# Side-chain substitutions in a nanobody against a glutaredoxin domain

The target was a glutaredoxin domain-containing protein, or possibly one domain of it. The site comprised its Cys-Pro-Tyr-Cys motif and the neighbouring loops and helices.

Target sequence: MTNVATVYSTTTCPYCTMMKNYLTEQNIEFEEVLLTTEEEKKKLVEETGQMGVPQTKLNGKWILGFNPEAVQEALKG

Starting nanobody (VHH): QLQLVESGGGLVQAGGSMRLSCAASRNIINNGMGWHRQAPGKQRELVAKIVMEDITYADSVKGRFTISRDNTKNTVYLQMNSLKVEDTAVYYCAARDYFDDKDYWGQGTQVTVSS

Backbone model:
Amino acid sequence: MTNVATVYSTTTCPYCTMMKNYLTEQNIEFEEVLLTTEEEKKKLVEETGQMGVPQTKLNGKWILGFNPEAVQEALKG
Amino acid sequence: QLQLVESGGGLVQAGGSMRLSCAASRNIINNGMGWHRQAPGKQRELVAKIVMEDITYADSVKGRFTISRDNTKNTVYLQMNSLKVEDTAVYYCAARDYFDDKDYWGQGTQVTVSS
Repeated sequence: MTNVATVYSTTTCPYCTMMKNYLTEQNIEFEEVLLTTEEEKKKLVEETGQMGVPQTKLNGKWILGFNPEAVQEALKG
Repeated sequence: QLQLVESGGGLVQAGGSMRLSCAASRNIINNGMGWHRQAPGKQRELVAKIVMEDITYADSVKGRFTISRDNTKNTVYLQMNSLKVEDTAVYYCAARDYFDDKDYWGQGTQVTVSS
């Protein structure tokens, strides 16, 4: 299994829900990391350079926001 | 920090049209965006919002107003048609940031509809 994603999200994020639904529809396994503290949010920004959720890591690539095209590109990977 | 700047307001005759713009200081791809308005002596009310593909309008503006966004320009629009005197208000652009769970507001633009 080489297509396991990690979705970074917050509790009330509708774009995060949409991304998780999309990954499910595409049969892409994923785990979710809920960002509940400012420290966790800081660490994500330090790694990716981006503020915002969802941020999805798939096949070594980071995807900002709900972006099916970027997911499909990462699958080609 | 997200800054929002509205433009496009002014005076228009009833039955006319006007387009408001809201320029954001950064990428808004992950934001819920919306327009609210406040008439003198009234509470601020939602006019329209767009979150991904989901668009919501207040009943009083359905069929007359259209919200849209251009993420490549970090801009949100409100097209207002068939304007009524009752639409006179200060119109505010708003953004919901789901990373920090805060609402961000512009300073507002006046829309005055004369008969």

Structures and outcomes were all computed, with each effect inferred by comparing predicted interfaces rather than measured. Numbering runs sequentially along each chain and follows no antibody scheme. All substitutions were in the binder.

## 1. Asn31Phe

With Asn31Phe in CDR1, predicted recognition of the target continued essentially unaltered. Both residues hydrogen-bonded to target Tyr15 through their backbone, which probably explains why an aromatic ring could replace a small amide. Asn31 stayed.

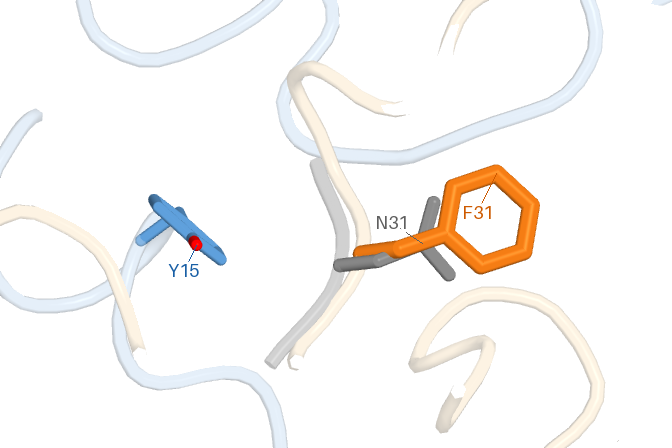
Asn31Phe is shown beside target Tyr15, with the old side chain gray, the new one orange and the target blue. Throughout, dashed lines are the polar contacts of just the one model drawn; a bond that most other predictions lack is treated as absent in the text.

## 2. Tyr98Leu

With Tyr98Leu in CDR3, predicted affinity fell. The tyrosine had rested against target Cys13, Pro14 and Tyr15 while its backbone bonded to Thr10. The leucine candidate could not be placed reliably and was dropped. A broad, flat ring may have covered this motif better than a branched chain could.

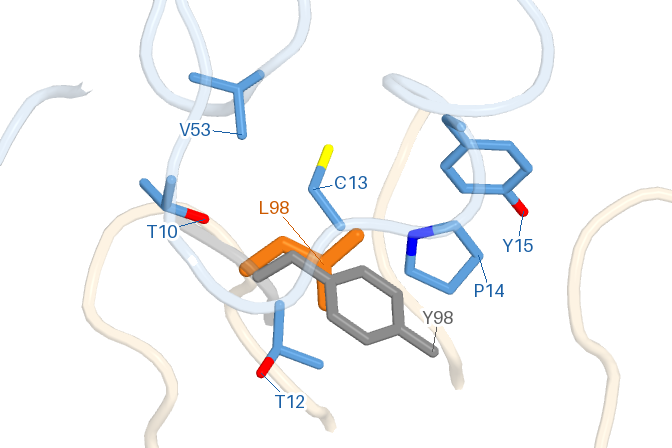
Tyr98Leu is shown with target Thr10, Cys13, Pro14 and Tyr15.

## 3. Phe99Thr

The Phe99Thr candidate's affinity was estimated to be close to that of the starting design, which was kept. In CDR3, phenylalanine had lain against target Lys41, Val45, Met51, Gly52 and Val53.

Threonine retained the contact and backbone bond with Lys41 and added a hydrogen bond to the Val53 backbone. Binder Arg26 also reached target Met51, while binder Val51 left target Pro14. The gains may have offset the lost nonpolar contact.

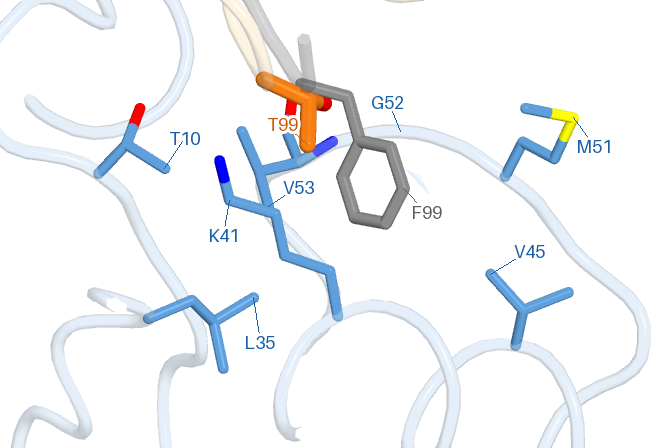
Phe99Thr is shown among target Lys41, Val45, Met51 and Val53.

## 4. Phe99Pro

Recognition was predicted to deteriorate with Phe99Pro, and Phe99 stayed. No dependable binding geometry emerged. Proline restricts the backbone and lacks an amide hydrogen, so it may have distorted CDR3 as well as removing the aromatic ring from the target's hydrophobic patch.

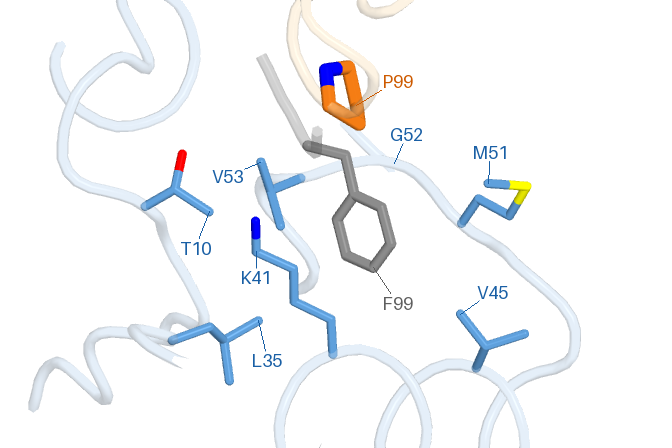
Phe99Pro is shown with target Leu35, Lys41, Val45 and Val53.

## 5. Asp101Glu

With Asp101Glu in CDR3, modelled affinity rose. Aspartate had hydrogen-bonded to target Thr12, whereas glutamate lay against Thr10 and formed a salt bridge with Lys41. The extra methylene plausibly brought the negative charge within reach of the lysine. Although binder Asn30 lost its contacts with target Val53, this became the best design so far.

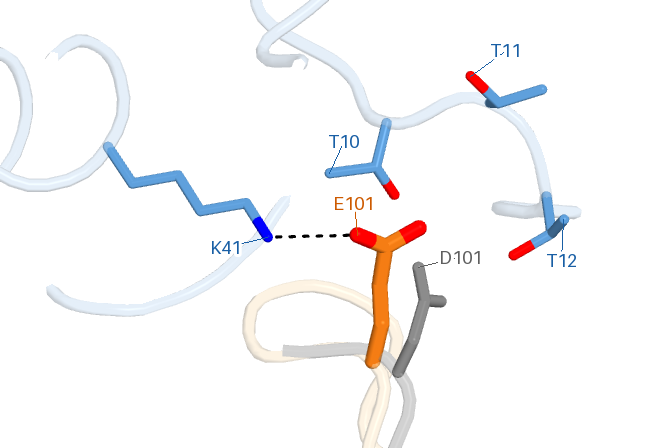
Asp101Glu is shown with target Thr10, Thr11, Thr12 and Lys41.

## 6. Ile29Phe

The Ile29Phe candidate's estimated affinity was near that of the best design so far. This CDR1 residue gave up a backbone hydrogen bond to target Tyr15 and came to rest against Gly65, apparently an even trade. The substitution was not kept.

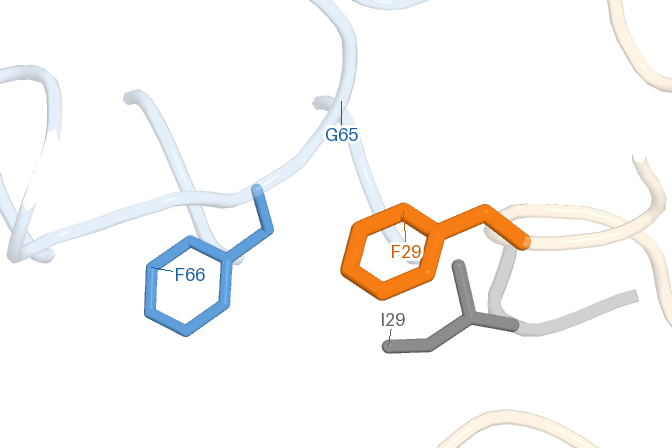
Ile29Phe is shown beside target Gly65 and Phe66.

## 7. Phe99Thr with Glu101 present

When Phe99Thr was made in the Glu101 design, predicted recognition deteriorated sharply, and the candidate was discarded. Phenylalanine here had also reached target Leu35, while threonine gave no trustworthy placement.

The same substitution had been neutral alongside Asp101. Perhaps the arrangement with Glu101 depended more on the ring, a reminder that tolerance in one background need not transfer to another.

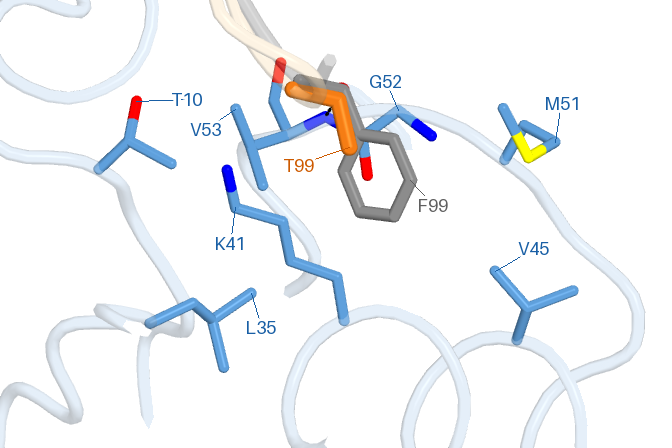
Phe99Thr is shown with target Leu35, Lys41, Val45 and Met51.

## 8. Ile29Ala

With Ile29Ala, computed affinity rose, and the substitution was carried forward. Alanine preserved the backbone bond to target Tyr15. Next door, binder Asn30 gained contact with target Gly65 and a hydrogen bond to the Phe66 backbone. The benefit seemed indirect, with a smaller side chain perhaps letting CDR1 settle against the target.

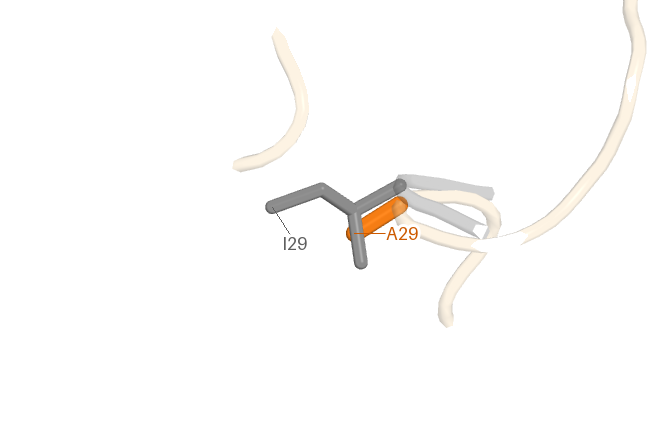
Ile29Ala is shown with no target residue near enough to draw.

## 9. Tyr98Arg

The Tyr98Arg candidate's affinity was estimated to be far below that of the best design so far, so Tyr98 stayed. The variant's placement was uncertain. A flexible, charged side chain was probably a poor replacement for a ring against the largely nonpolar target Cys13, Pro14 and Tyr15.

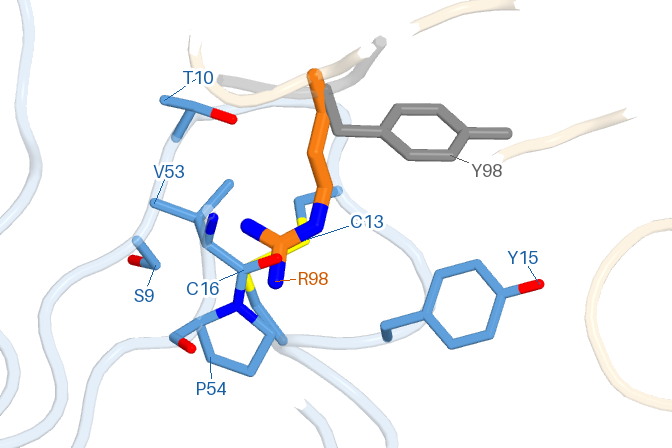
Tyr98Arg is laid onto the earlier design's pose, near target Thr10, Cys13, Tyr15 and Val53.

## 10. Phe99Val

Recognition was expected to deteriorate greatly with Phe99Val, which was rejected. No convincing complex was modelled. Valine is hydrophobic but, like threonine, short and branched near the backbone, so it probably could not span the patch formed by target Leu35, Val45 and Met51.

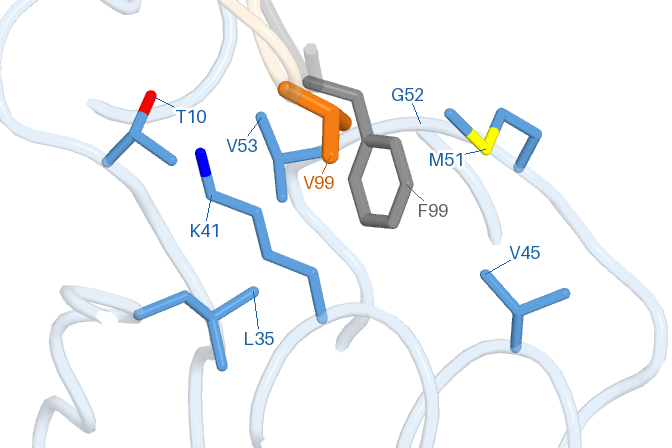
Phe99Val is shown among target Leu35, Lys41, Val45 and Met51.

## 11. Gly32Trp

With Gly32Trp in CDR1, predicted affinity fell steeply, and glycine was retained. It had made no persistent target contact, and the variant had no reliable placement, so contacts did not explain the result. Tryptophan may have crowded the binder's own loops or prevented a backbone shape that glycine allowed.

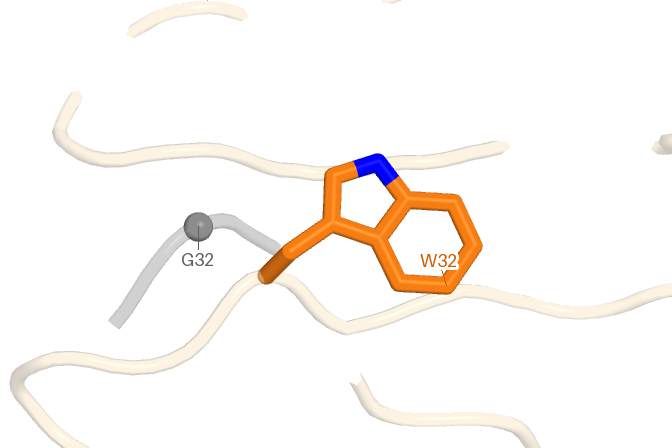
Gly32Trp is shown with no target residue within drawing distance.

## 12. Phe99Leu

The Phe99Leu candidate's affinity was estimated to be similar to that of the best design so far, which kept Phe99. Leucine lost target Leu35 and Val45 but still met Lys41, Met51, Gly52 and Val53, with its backbone bond intact. Binder Glu101 exchanged contact with target Thr10 for a hydrogen bond to Thr12. Reaching further than valine, leucine apparently covered enough of the patch.

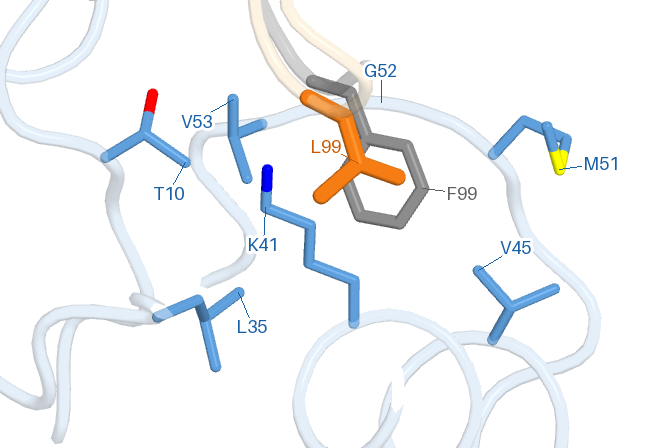
Phe99Leu is shown with target Lys41, Met51, Gly52 and Val53.

## 13. Glu101Leu

Once Glu101Leu was made, modelled recognition deteriorated, so Glu101 stayed. Leucine lost the salt bridge to target Lys41 and only grazed Thr10, Thr11 and Thr12. Binder Asn30 also lost target Gly65 and Phe66, and binder Phe99 lost target Leu35. The charge pair may therefore have steadied the wider interface.

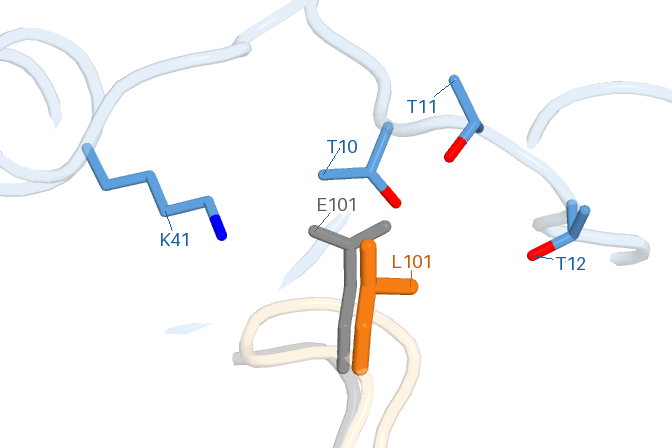
Glu101Leu is shown beside target Thr10, Thr11, Thr12 and Lys41.

## 14. Met52Ala

With Met52Ala in CDR2, predicted affinity rose, and the substitution was adopted. Alanine kept the backbone bond to target Tyr15 and the contacts with Tyr15 and Met18, losing only Pro14. No new contact explained the gain, though a long, flexible methionine may have been costly to accommodate.

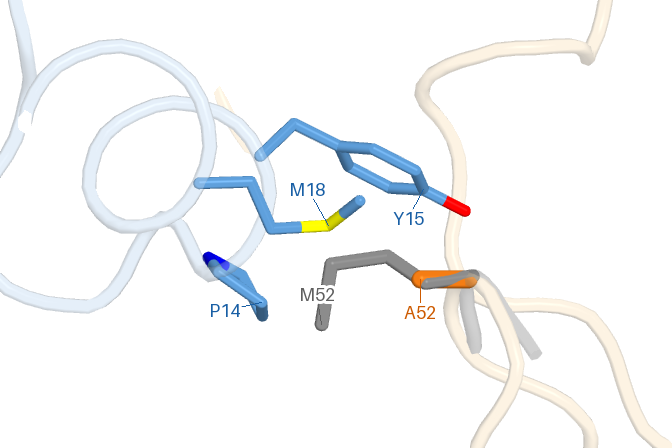
Met52Ala is shown with target Pro14, Tyr15 and Met18.

## 15. Ala52Gly

The Ala52Gly candidate's estimated affinity was close to that of the best design so far, and Ala52 remained. Glycine no longer leaned against target Tyr15 and Met18, but the backbone bond to Tyr15 survived. That bond seemed to matter more here than side-chain contact.

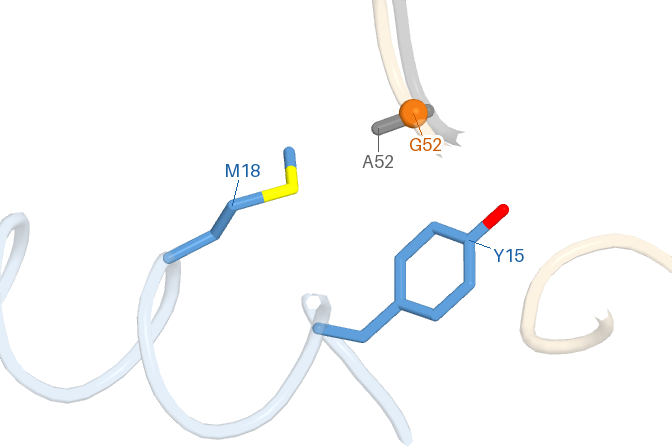
Ala52Gly is shown beside target Tyr15 and Met18.

## 16. Tyr98Val and Phe99Trp

When Tyr98Val and Phe99Trp were made together, predicted recognition deteriorated severely, and neither was kept. The candidate could not be positioned with confidence. Valine may have covered too little of target Cys13, Pro14 and Tyr15, or tryptophan may have overfilled the adjacent patch, but their effects could not be separated.

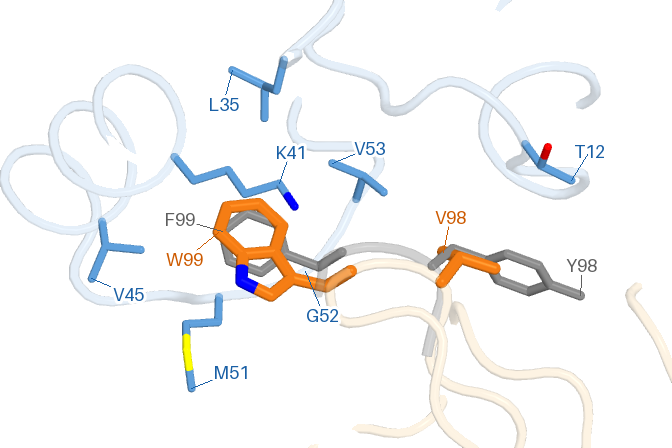
Tyr98Val and Phe99Trp are shown with target Thr12, Leu35, Lys41, Val45 and Met51.

## 17. Tyr98Ser

With Tyr98Ser, computed affinity fell a long way, and tyrosine stayed. No credible binding geometry emerged. Serine offers a hydroxyl without tyrosine's reach or flat surface. Together with the leucine and arginine results, this suggested that the target's motif favored a ring.

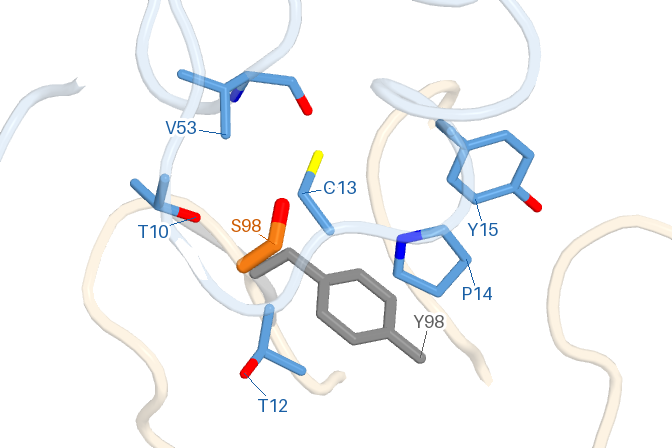
Tyr98Ser is shown with target Thr10, Cys13, Pro14 and Tyr15.

## 18. Asn30Ile and Asn31Asp

The affinity of the candidate combining Asn30Ile and Asn31Asp was estimated to be higher than that of the best design so far, and both were kept. Binder Asn30 had touched target Tyr15 and Gly65 and bonded to the Phe66 backbone. Isoleucine instead lay against target Gly52 and Leu64, while binder Asp31 preserved the backbone bond to target Tyr15. The new hydrophobic contact may have helped, but neither substitution was tested alone.

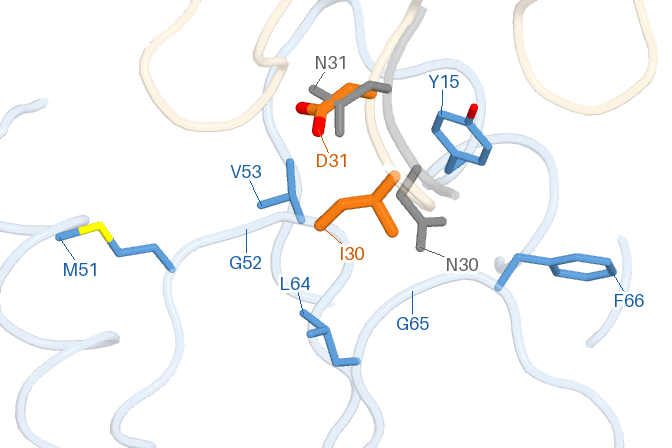
Asn30Ile and Asn31Asp are shown with target Tyr15, Gly52, Leu64, Gly65 and Phe66.

## The best design overall

The best design carried Ile29Ala, Asn30Ile, Asn31Asp, Met52Ala and Asp101Glu. Its predicted binding was far better than that of the starting design, and its interface was modelled with confidence.

Final sequence: QLQLVESGGGLVQAGGSMRLSCAASRNIAIDGMGWHRQAPGKQRELVAKIVAEDITYADSVKGRFTISRDNTKNTVYLQMNSLKVEDTAVYYCAARDYFDEKDYWGQGTQVTVSS

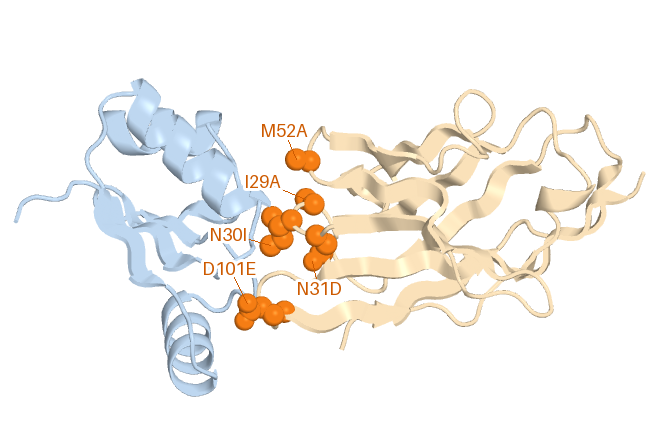
The whole final complex is shown with the target pale blue, the binder pale orange and the side chains that differ from the start as orange spheres.

## What this target wants from a binder

In CDR3, the predictions favored Tyr98 over the target's Cys13, Pro14 and Tyr15, and phenylalanine or leucine at binder position 99 against the target's Met51 to Val53 stretch. At binder position 101, they favored glutamate, an acid long enough to pair with target Lys41.

Target Tyr15 was a hub, hydrogen-bonding to the backbones of binder residues 31 and 52 and to framework Arg69, with binder Val51 resting against it. The predictions preferred alanine at binder position 29 and alanine or glycine at 52. They also favored binder Ile30 and Asp31 as a pair, with the isoleucine beside target Leu64.

The binder changes they disfavored were removing the ring at 98, putting leucine at 101 or tryptophan at 32, and using proline at 99. Short, branched residues at 99 were also strongly disfavored once Glu101 was present.